# Nanobody variants against a MoaD/ThiS family protein

An arginine near the end of a short helix was the most distinctive residue of the binding site, offering a positive charge, a long aliphatic stem and accessible backbone. Two phenylalanines lay just beyond it, followed by a strand and a second helix. The target was a MoaD/ThiS family protein, possibly a single domain of it, from unclassified Elusimicrobiota, and the binder was a 124-residue nanobody. Every structure and every effect on binding described here came from computation, not experiment.

Target sequence: MRIKVRLFGHFIQRFGFTEHELEVSAPFTAAKLIARLGMEGVPHMMAKNGKAIRPSQRLKNGDRIVIAPIFSGG

Starting nanobody: DVQLVESGGGLVQPGGSLRLSCAYSGSTYSINLVDWYRQAPGKERELVAGIIRDNYYYADSTNYADSVKGRFTISRDSAKNTVYLQMNSLKPEDTAVYYCNAPVRRGDETYHYWGQGTQVTVSS

Modelled complex:
């Protein structure tokens, strides 16, 4: 399956891309995506197709994932 | 322009080892993420291993498909602009064309590059 990932904010410079596509075997969870990107332990929010998701949720072919920093205040 | 070139593929007996290289050249100001994929005949392409640099800590993180954990090791030599895939304990099911892939930031845009592939054949 193909998953498209877009980074927001300072993650773009930190991890070196704005958007990347992964081709992975099902099943593939949001947690596995975070592990692939080396972002375990990095505070973030994640949305799938515009809706917030949790680490255990399975991703589907064609999903568009956004990963953004968590900010306090502002 | 950026080019990715895979090398190191070949014919090997089961249980053998190979080391693949993904050399990148051209305007390579920053390559943080490099993936290795493989595609066996009649199968979909699958992600095998990946390496990504966290620019805050100047540290690499690695990740592996379950089918290759403990047998394959991905590493990076930034001085040589090369990512390696060390493949040990090779099995016939590892037979595939192996590709490297990287998103590369150039200014405000990210461009995606693929190598041409290198064949790995594991047979007795």
């Amino acid at each position: 399956m193909r998953i498209k990932v877009r980074l927001f904010g300072h993650f773009i410079q930190r991890f070196g891309f704005t958007e990347h596509e992964l081709e992975v075997s099902a099943p593939f969870t949001a947690a596995k995506l975070i592990a692939r990107l080396g972002m375990e332990g990095v505070p973030h929010m994640m949305a799938k197709n515009g809706k917030a998701i949790r680490p255990s949720q399975r991703l589907k072919n064609g999903d568009r994932i956004v990963i953004a920093p968590i900010f306090s205040g502002g | 322009d950026v080019q990715l070139v895979e090398s190191g593929g070949g014919l090997v007996q089961p249980g053998g080892s190979l080391r693949l290289s993904c050399a990148y050249s051209g305007s390579t100001y920053s390559i943080n993420l490099v993936d290795w994929y493989r595609q066996a005949p009649g199968k979909e392409r699958e992600l095998v291993a990946g390496i990504i640099r966290d620019n805050y800590y100047y540290a690499d993180s690695t990740n592996y498909a379950d089918s290759v954990k403990g047998r394959f090791t991905i590493s990076r030599d930034s001085a040589k602009n090369t990512v390696y895939l060390q493949m040990n304990s090779l099995k016939p099911e590892d037979t595939a064309v192996y590709y490297c892939n990287a998103p590369v930031r150039r200014g405000d845009e990210t461009y995606h590059y693929w190598g041409q592939g290198t064949q790995v054949t594991v047979s007795s």

Numbering runs sequentially along each chain rather than following an antibody scheme, and all mutations refer to the binder. Initially, CDR2 lay against target R14, CDR1 and CDR3 covered the region around target F17 and H20, and the framework met target E23 and R36. Each variant was built from, and compared with, the working design, meaning the best design up to that point.

## 1. Y56F

Against the target, Y56F made for a much worse predicted binder and was discarded. In CDR2, Y56 had rested against target H10 and R14. Phenylalanine kept the ring and lost only the hydroxyl, yet the variant could not be placed reliably. The tyrosine made no evident hydrogen bond to the target, so its contacts did not explain the loss.

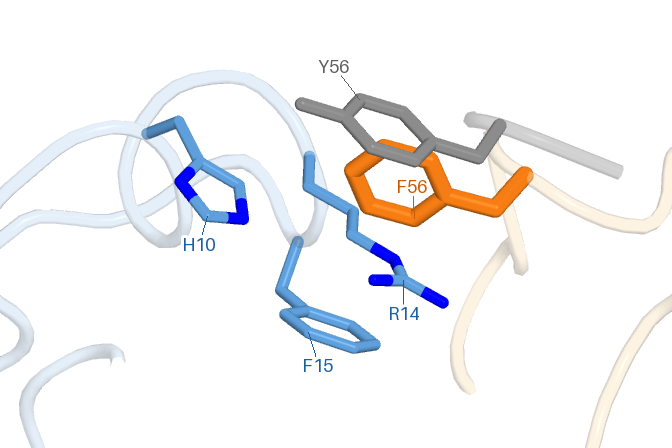
Y56F near target H10, R14 and F15, with the variant overlaid on the earlier pose (old side chain gray, new one orange, target residues blue). Here and below, any dashes link polar atoms that lie close in one sampled model; only those that persist from model to model count as bonds in the text.

## 2. D35N + R105G

For D35N + R105G, the computed binding verdict was strongly unfavorable, and neither mutation was kept. D35 in CDR1 had hydrogen-bonded to target H20, while R105 in CDR3 had leaned on target I12. No dependable binding mode emerged. Neutralizing the aspartate or stripping away the arginine side chain could each have been responsible.

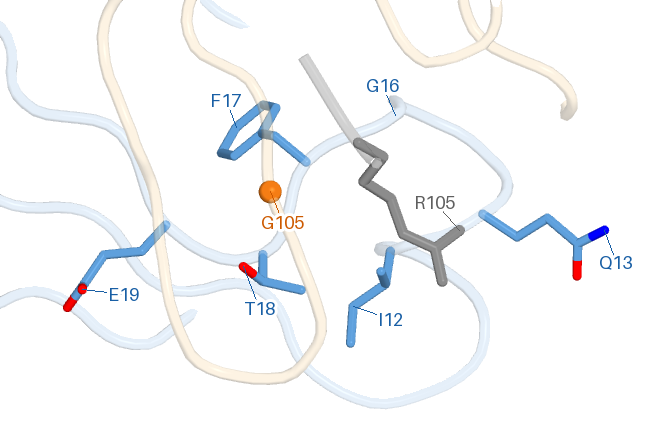
R105G near target I12, Q13 and G16 to E19, with the variant overlaid on the earlier pose.

## 3. D54F

D54F was predicted to be highly detrimental to binding and was rejected. D54 in CDR2 had formed a salt bridge with target R14 while fitting against R14 and F15. The variant's position on the target was unresolved, plausibly because a bulky, neutral ring could not replace a compact counter-charge to the arginine.

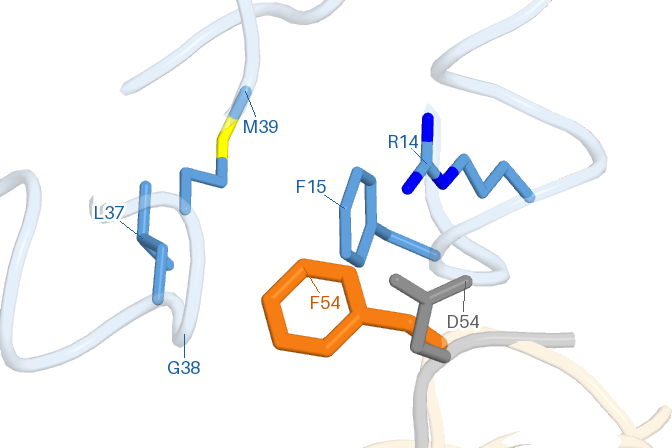
D54F near target R14, F15 and L37 to M39, with the variant overlaid on the earlier pose.

## 4. R105K + T110A

The R105K + T110A variant was modelled as neither stronger nor weaker than the working design, which stayed in place. In CDR3, R105 had touched target I12 and T110 had hydrogen-bonded to the backbone of target T18. Neither replacement held a persistent contact, and framework L47 lost its hold on target E23, V24 and R36. The contacts did not reveal why these losses cost so little.

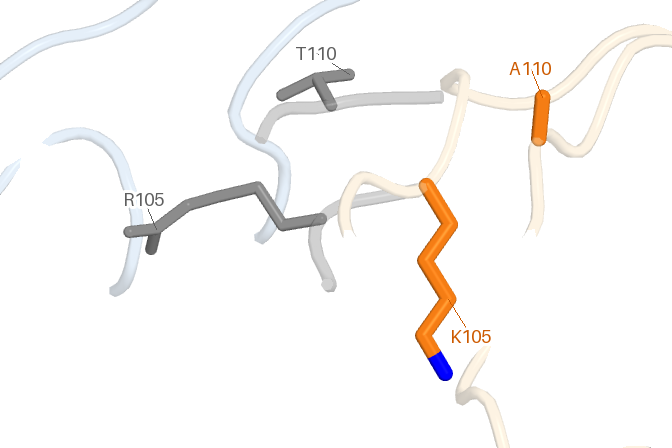
R105K + T110A, with the old binder overlaid on the new pose and no target residue close enough to be drawn.

## 5. R105L

R105L was computed to be stabilizing for binding and entered the working design. Whereas arginine had reached only target I12, leucine nestled against I12, Q13 and G16, and its backbone hydrogen-bonded to that of G16. A shorter, nonpolar side chain apparently suited the end of this helix, letting CDR3 settle close enough for the main chains to pair.

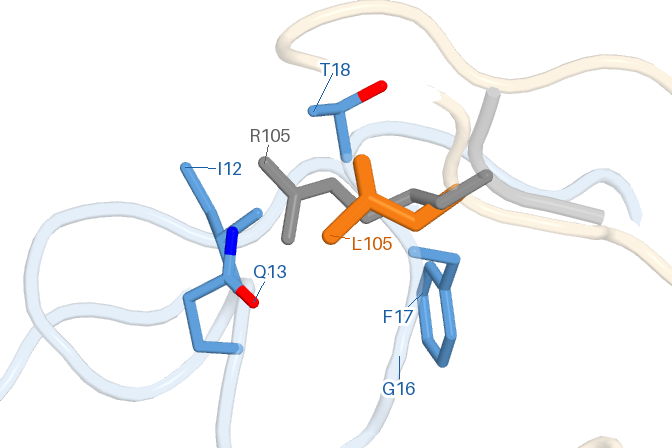
R105L beside target I12, Q13, G16, F17 and T18.

## 6. N55L + Y57P + H112R

With N55L + Y57P + H112R, predicted affinity sank far below that of the working design, and the set was dropped. N55 in CDR2 had hydrogen-bonded to the backbone of target Q13 and R14, Y57 had only grazed R14, and H112 in CDR3 had bonded to the backbone of target E19. The variant had no trustworthy pose. Proline may have distorted CDR2, but the three effects could not be separated.

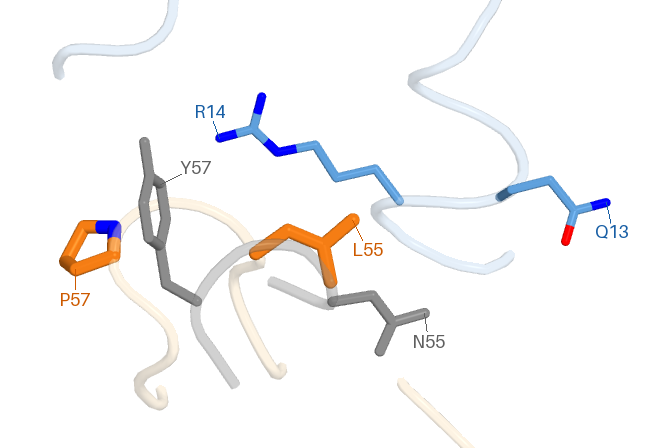
N55L and Y57P near target Q13 and R14, with the variant overlaid on the earlier pose.

## 7. L105I

L105I made for a worse predicted binder, so leucine stayed. Isoleucine still met target I12 and G16 and also reached F17, but it lost the Q13 contact and the main-chain bond to G16. Binder N55 also gave up a hydrogen bond to the backbone of target R14. Because the two side chains are isomers, shape probably mattered, with branching next to the backbone hindering close approach.

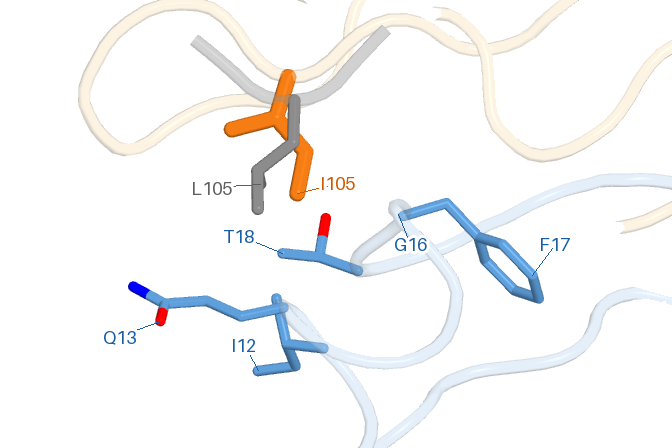
L105I beside target I12, Q13, G16, F17 and T18.

## 8. I52L + T110N

The computed verdict on I52L + T110N was favorable, and both mutations were carried forward. In CDR2, L52 kept the isoleucine's contact with target F15 but not with L37. In CDR3, N110 preserved the threonine's hydrogen bonds to target T18, added bonding to the backbone of E19 and lay against that residue.

Framework S61 also reached target G38. Against these gains, binder N32 lost its hydrogen bond to target R14, binder D35 its salt bridge with target R36, and binder L105 its contact with target I12. An amide plausibly suited the exposed backbone at the start of the strand, although neither mutation was tested alone.

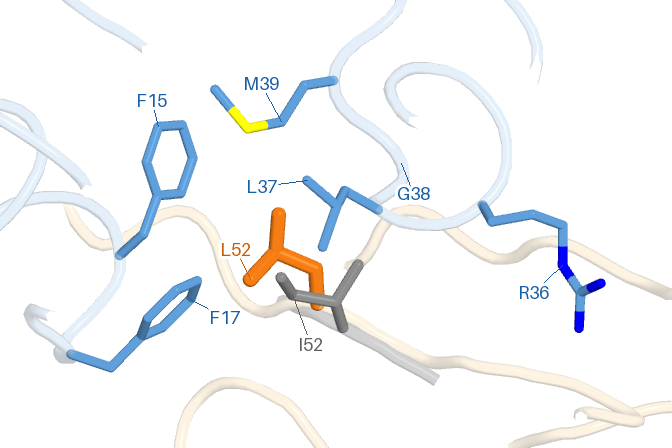
I52L beside target F15, F17 and R36 to M39.

## 9. L52Y

L52Y was expected to be severely detrimental to binding and was not retained. Leucine had sat against target F15, and with tyrosine the complex no longer took a well-defined form. The larger, rigid ring probably did not fit the space between F15 and the end of the second helix.

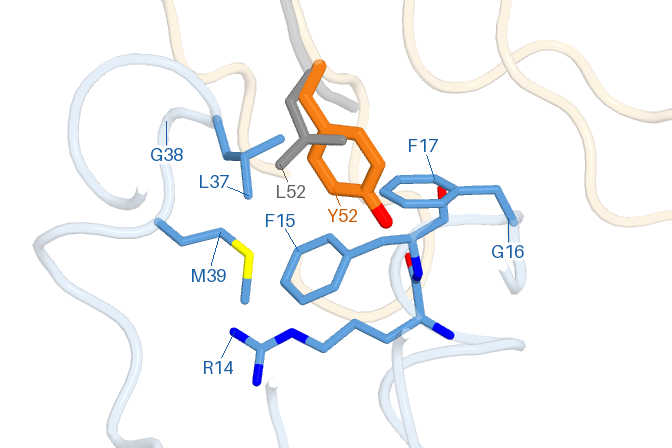
L52Y near target R14 to F17 and L37 to M39, with the variant overlaid on the earlier pose.

## 10. L33V + R53N

The L33V + R53N variant was by far the weaker binder in the model, and the working design stood. L33 in CDR1 had covered target F17 and H20, whereas R53 in CDR2 had merely brushed target R14 and F15. No reliable placement was found. Valine may have been too short to reach the two rings, though R53 could also have supported its own loop.

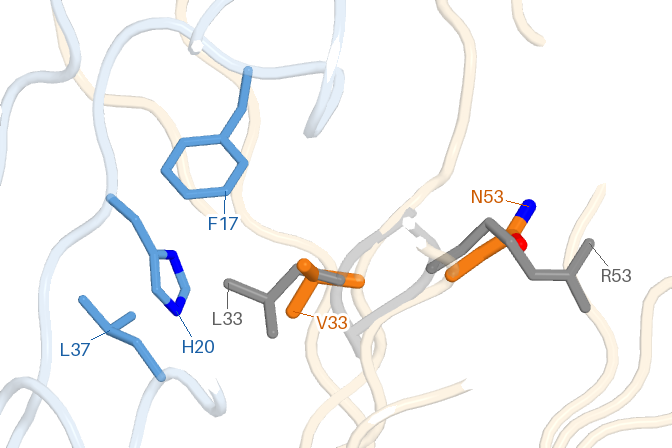
L33V + R53N near target F17, H20 and L37, with the variant overlaid on the earlier pose.

## 11. N32G + N55L + H112N

N32G + N55L + H112N was computed to stabilize binding, and all three joined the working design. Position 32 in CDR1 went from lying against target F15 and G16 to skimming F15, and position 112 similarly withdrew from target H20. L55 lost the asparagine's side-chain hydrogen bonds but kept the main-chain bond and packing with target R14.

Meanwhile, binder L105 gained contact with target I12 and F17. Smaller side chains may have let CDR3 seat better, but no single mutation could be credited. The result also showed that leucine at 55, present in variant 6, could be accommodated.

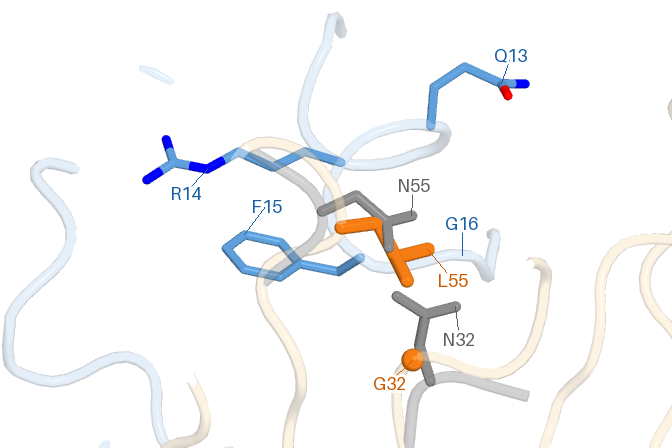
N55L and N32G beside target Q13, R14, F15 and G16.

## 12. G32N + L105R + N110S

The predicted affinity of G32N + L105R + N110S fell far below that of the working design, and it was set aside. N32 regained contact with target F15, and binder Y56 met target H10. However, R105 lacked the leucine's contact with target F17 and main-chain bond to G16, while S110 kept hydrogen bonding only to the backbone of target T18. A looser CDR3 was the likely cause, consistent with variant 5.

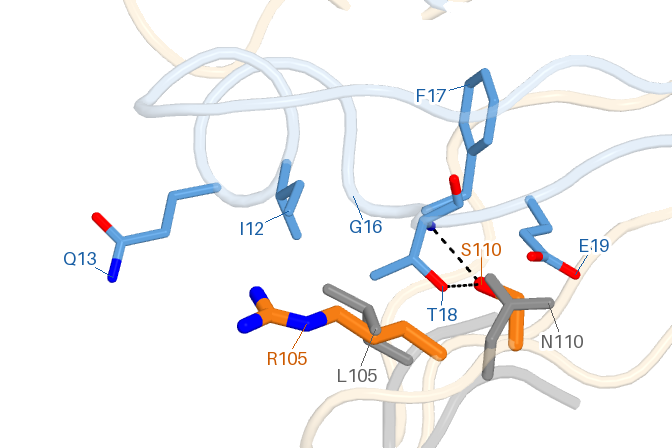
L105R and N110S beside target I12, Q13 and G16 to E19.

## 13. R53E + N112Q

R53E + N112Q made for a much poorer predicted binder and was discarded. R53 had been only marginally in touch with target R14 and F15, as had N112 with target H20, yet the variant found no credible binding mode. Such faint contacts did not account for the result. Since variant 10 also replaced R53, an indirect role for this arginine was possible but unproven.

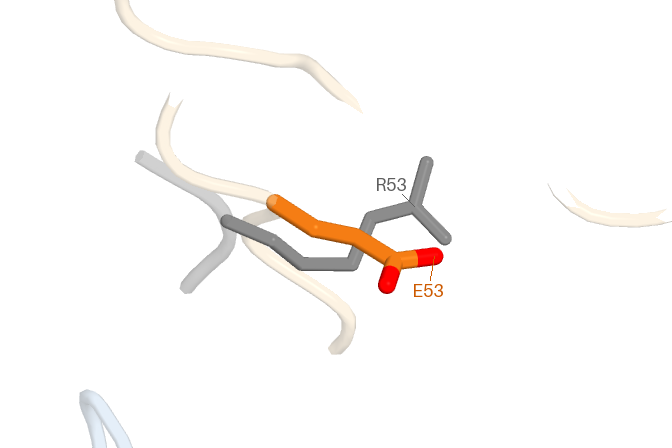
R53E, with the variant overlaid on the earlier pose and no target residue close enough to be drawn.

## 14. L52A + Y57K + N110D

For L52A + Y57K + N110D, the modelled verdict was strongly unfavorable, and none was adopted. A52 touched target L37 instead of F15 and G38, and K57 brought a positive charge close to target R14. D110 kept the bonds to the backbone of target T18 and E19 but lost the one to the T18 side chain.

Binder D35 exchanged its hydrogen bond with target H20 for a salt bridge with R36, and binder L33 left target F17 and H20. Charge repulsion and reduced coverage of the aromatic residues may both have contributed.

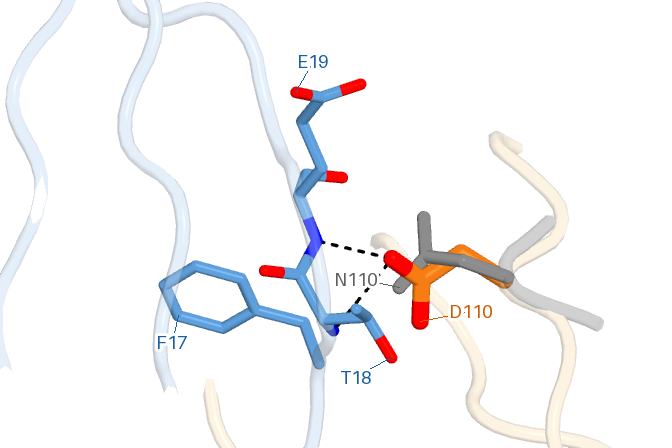
N110D beside target F17, T18 and E19.

## 15. N101D + L105Y + N110L

N101D + L105Y + N110L was predicted to be very detrimental to binding and was rejected. N101 in CDR3 had scarcely met target H20, but L105 had fitted against target I12, G16 and F17, and N110 had bonded to target T18 and E19. The pose became indeterminate. Tyrosine may have crowded the helix end, and leucine at 110 could offer no side-chain hydrogen bonds, though neither effect was isolated.

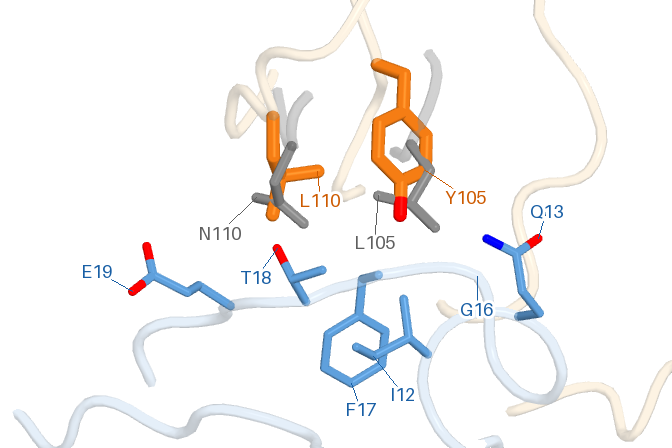
L105Y and N110L near target I12, Q13 and G16 to E19, with the variant overlaid on the earlier pose.

## 16. Y56F

Built from the current working design, the Y56F variant was modelled as about equally strong, and tyrosine was retained. Phenylalanine extended the contact from target R14 to H10 and Q13, and binder L55 reached target F15. Binder L105, however, lost its packing with target I12, G16 and F17, so gains and losses may have cancelled. The contrast with variant 1 suggested that this mutation's effect depended on the surrounding sequence.

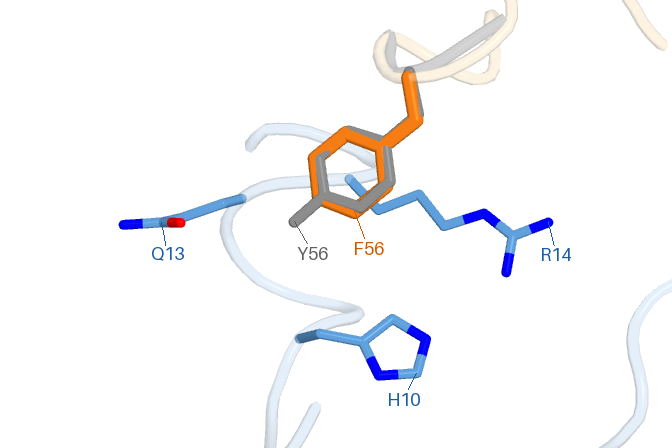
Y56F beside target H10, Q13 and R14.

## 17. D54W + Y56D

D54W + Y56D was computed to be strongly destabilizing for binding and was not kept. Both original residues had lain against target R14, with D54 also supplying the salt bridge and touching target F15. The variant could not be positioned with confidence. As in variant 3, an aromatic ring had displaced the aspartate, and a new acid at 56 apparently did not compensate.

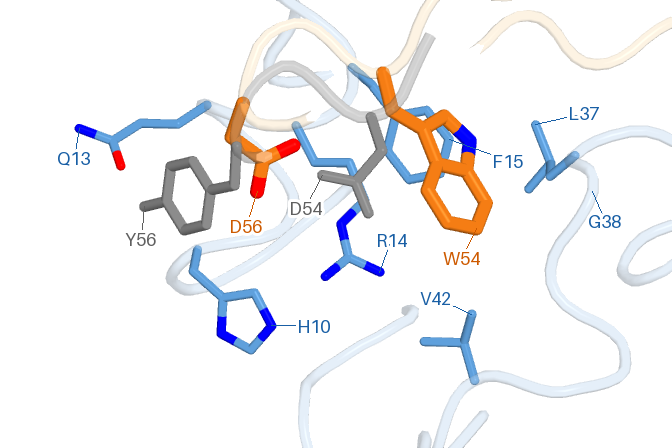
D54W and Y56D near target H10, Q13, R14, F15, L37, G38 and V42, with the variant overlaid on the earlier pose.

## Final design and target preferences

The best design was variant 11, carrying N32G + I52L + N55L + R105L + T110N + H112N. It was predicted to bind far better than the starting nanobody, with a confidently modelled interface.

Final nanobody: DVQLVESGGGLVQPGGSLRLSCAYSGSTYSIGLVDWYRQAPGKERELVAGILRDLYYYADSTNYADSVKGRFTISRDSAKNTVYLQMNSLKPEDTAVYYCNAPVLRGDENYNYWGQGTQVTVSS

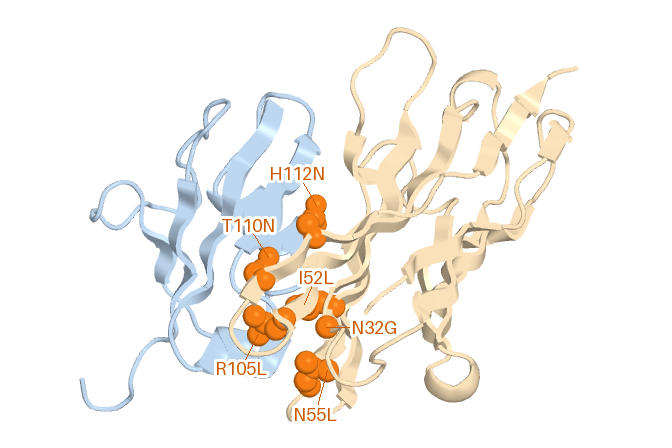
The whole final complex, with the target in pale blue, the binder in pale orange and side chains that differ from the start as orange spheres.

The predictions favored a compact acid at binder position 54 to pair with target R14, flanked by packing from L55 and an aromatic ring at 56. They favored medium-sized aliphatic side chains over the nonpolar patch: leucine at 52 on target F15, at 33 on target F17 and H20, and at 105 on target I12, G16 and F17. At 105, leucine outperformed both arginine and isoleucine, and it also paired with the G16 backbone.

Along the strand, the favored design used polar partners, with binder N110 on target T18 and E19 and binder D35 on target H20. Its framework, never mutated, held target E23 through Y37, R45 and L47, target R36 through L47, V48 and N63, and target K32 through D66. Small residues at 32 and 112 were accommodated, although these preferences, like those at 33, 35, 55 and 110, rested on combined mutations.

The predictions argued against aromatic bulk at 52 or 54 and against losing the counter-charge to target R14. More tentatively, they disfavored adding positive charge beside that arginine, shortening L33 or replacing binder R53.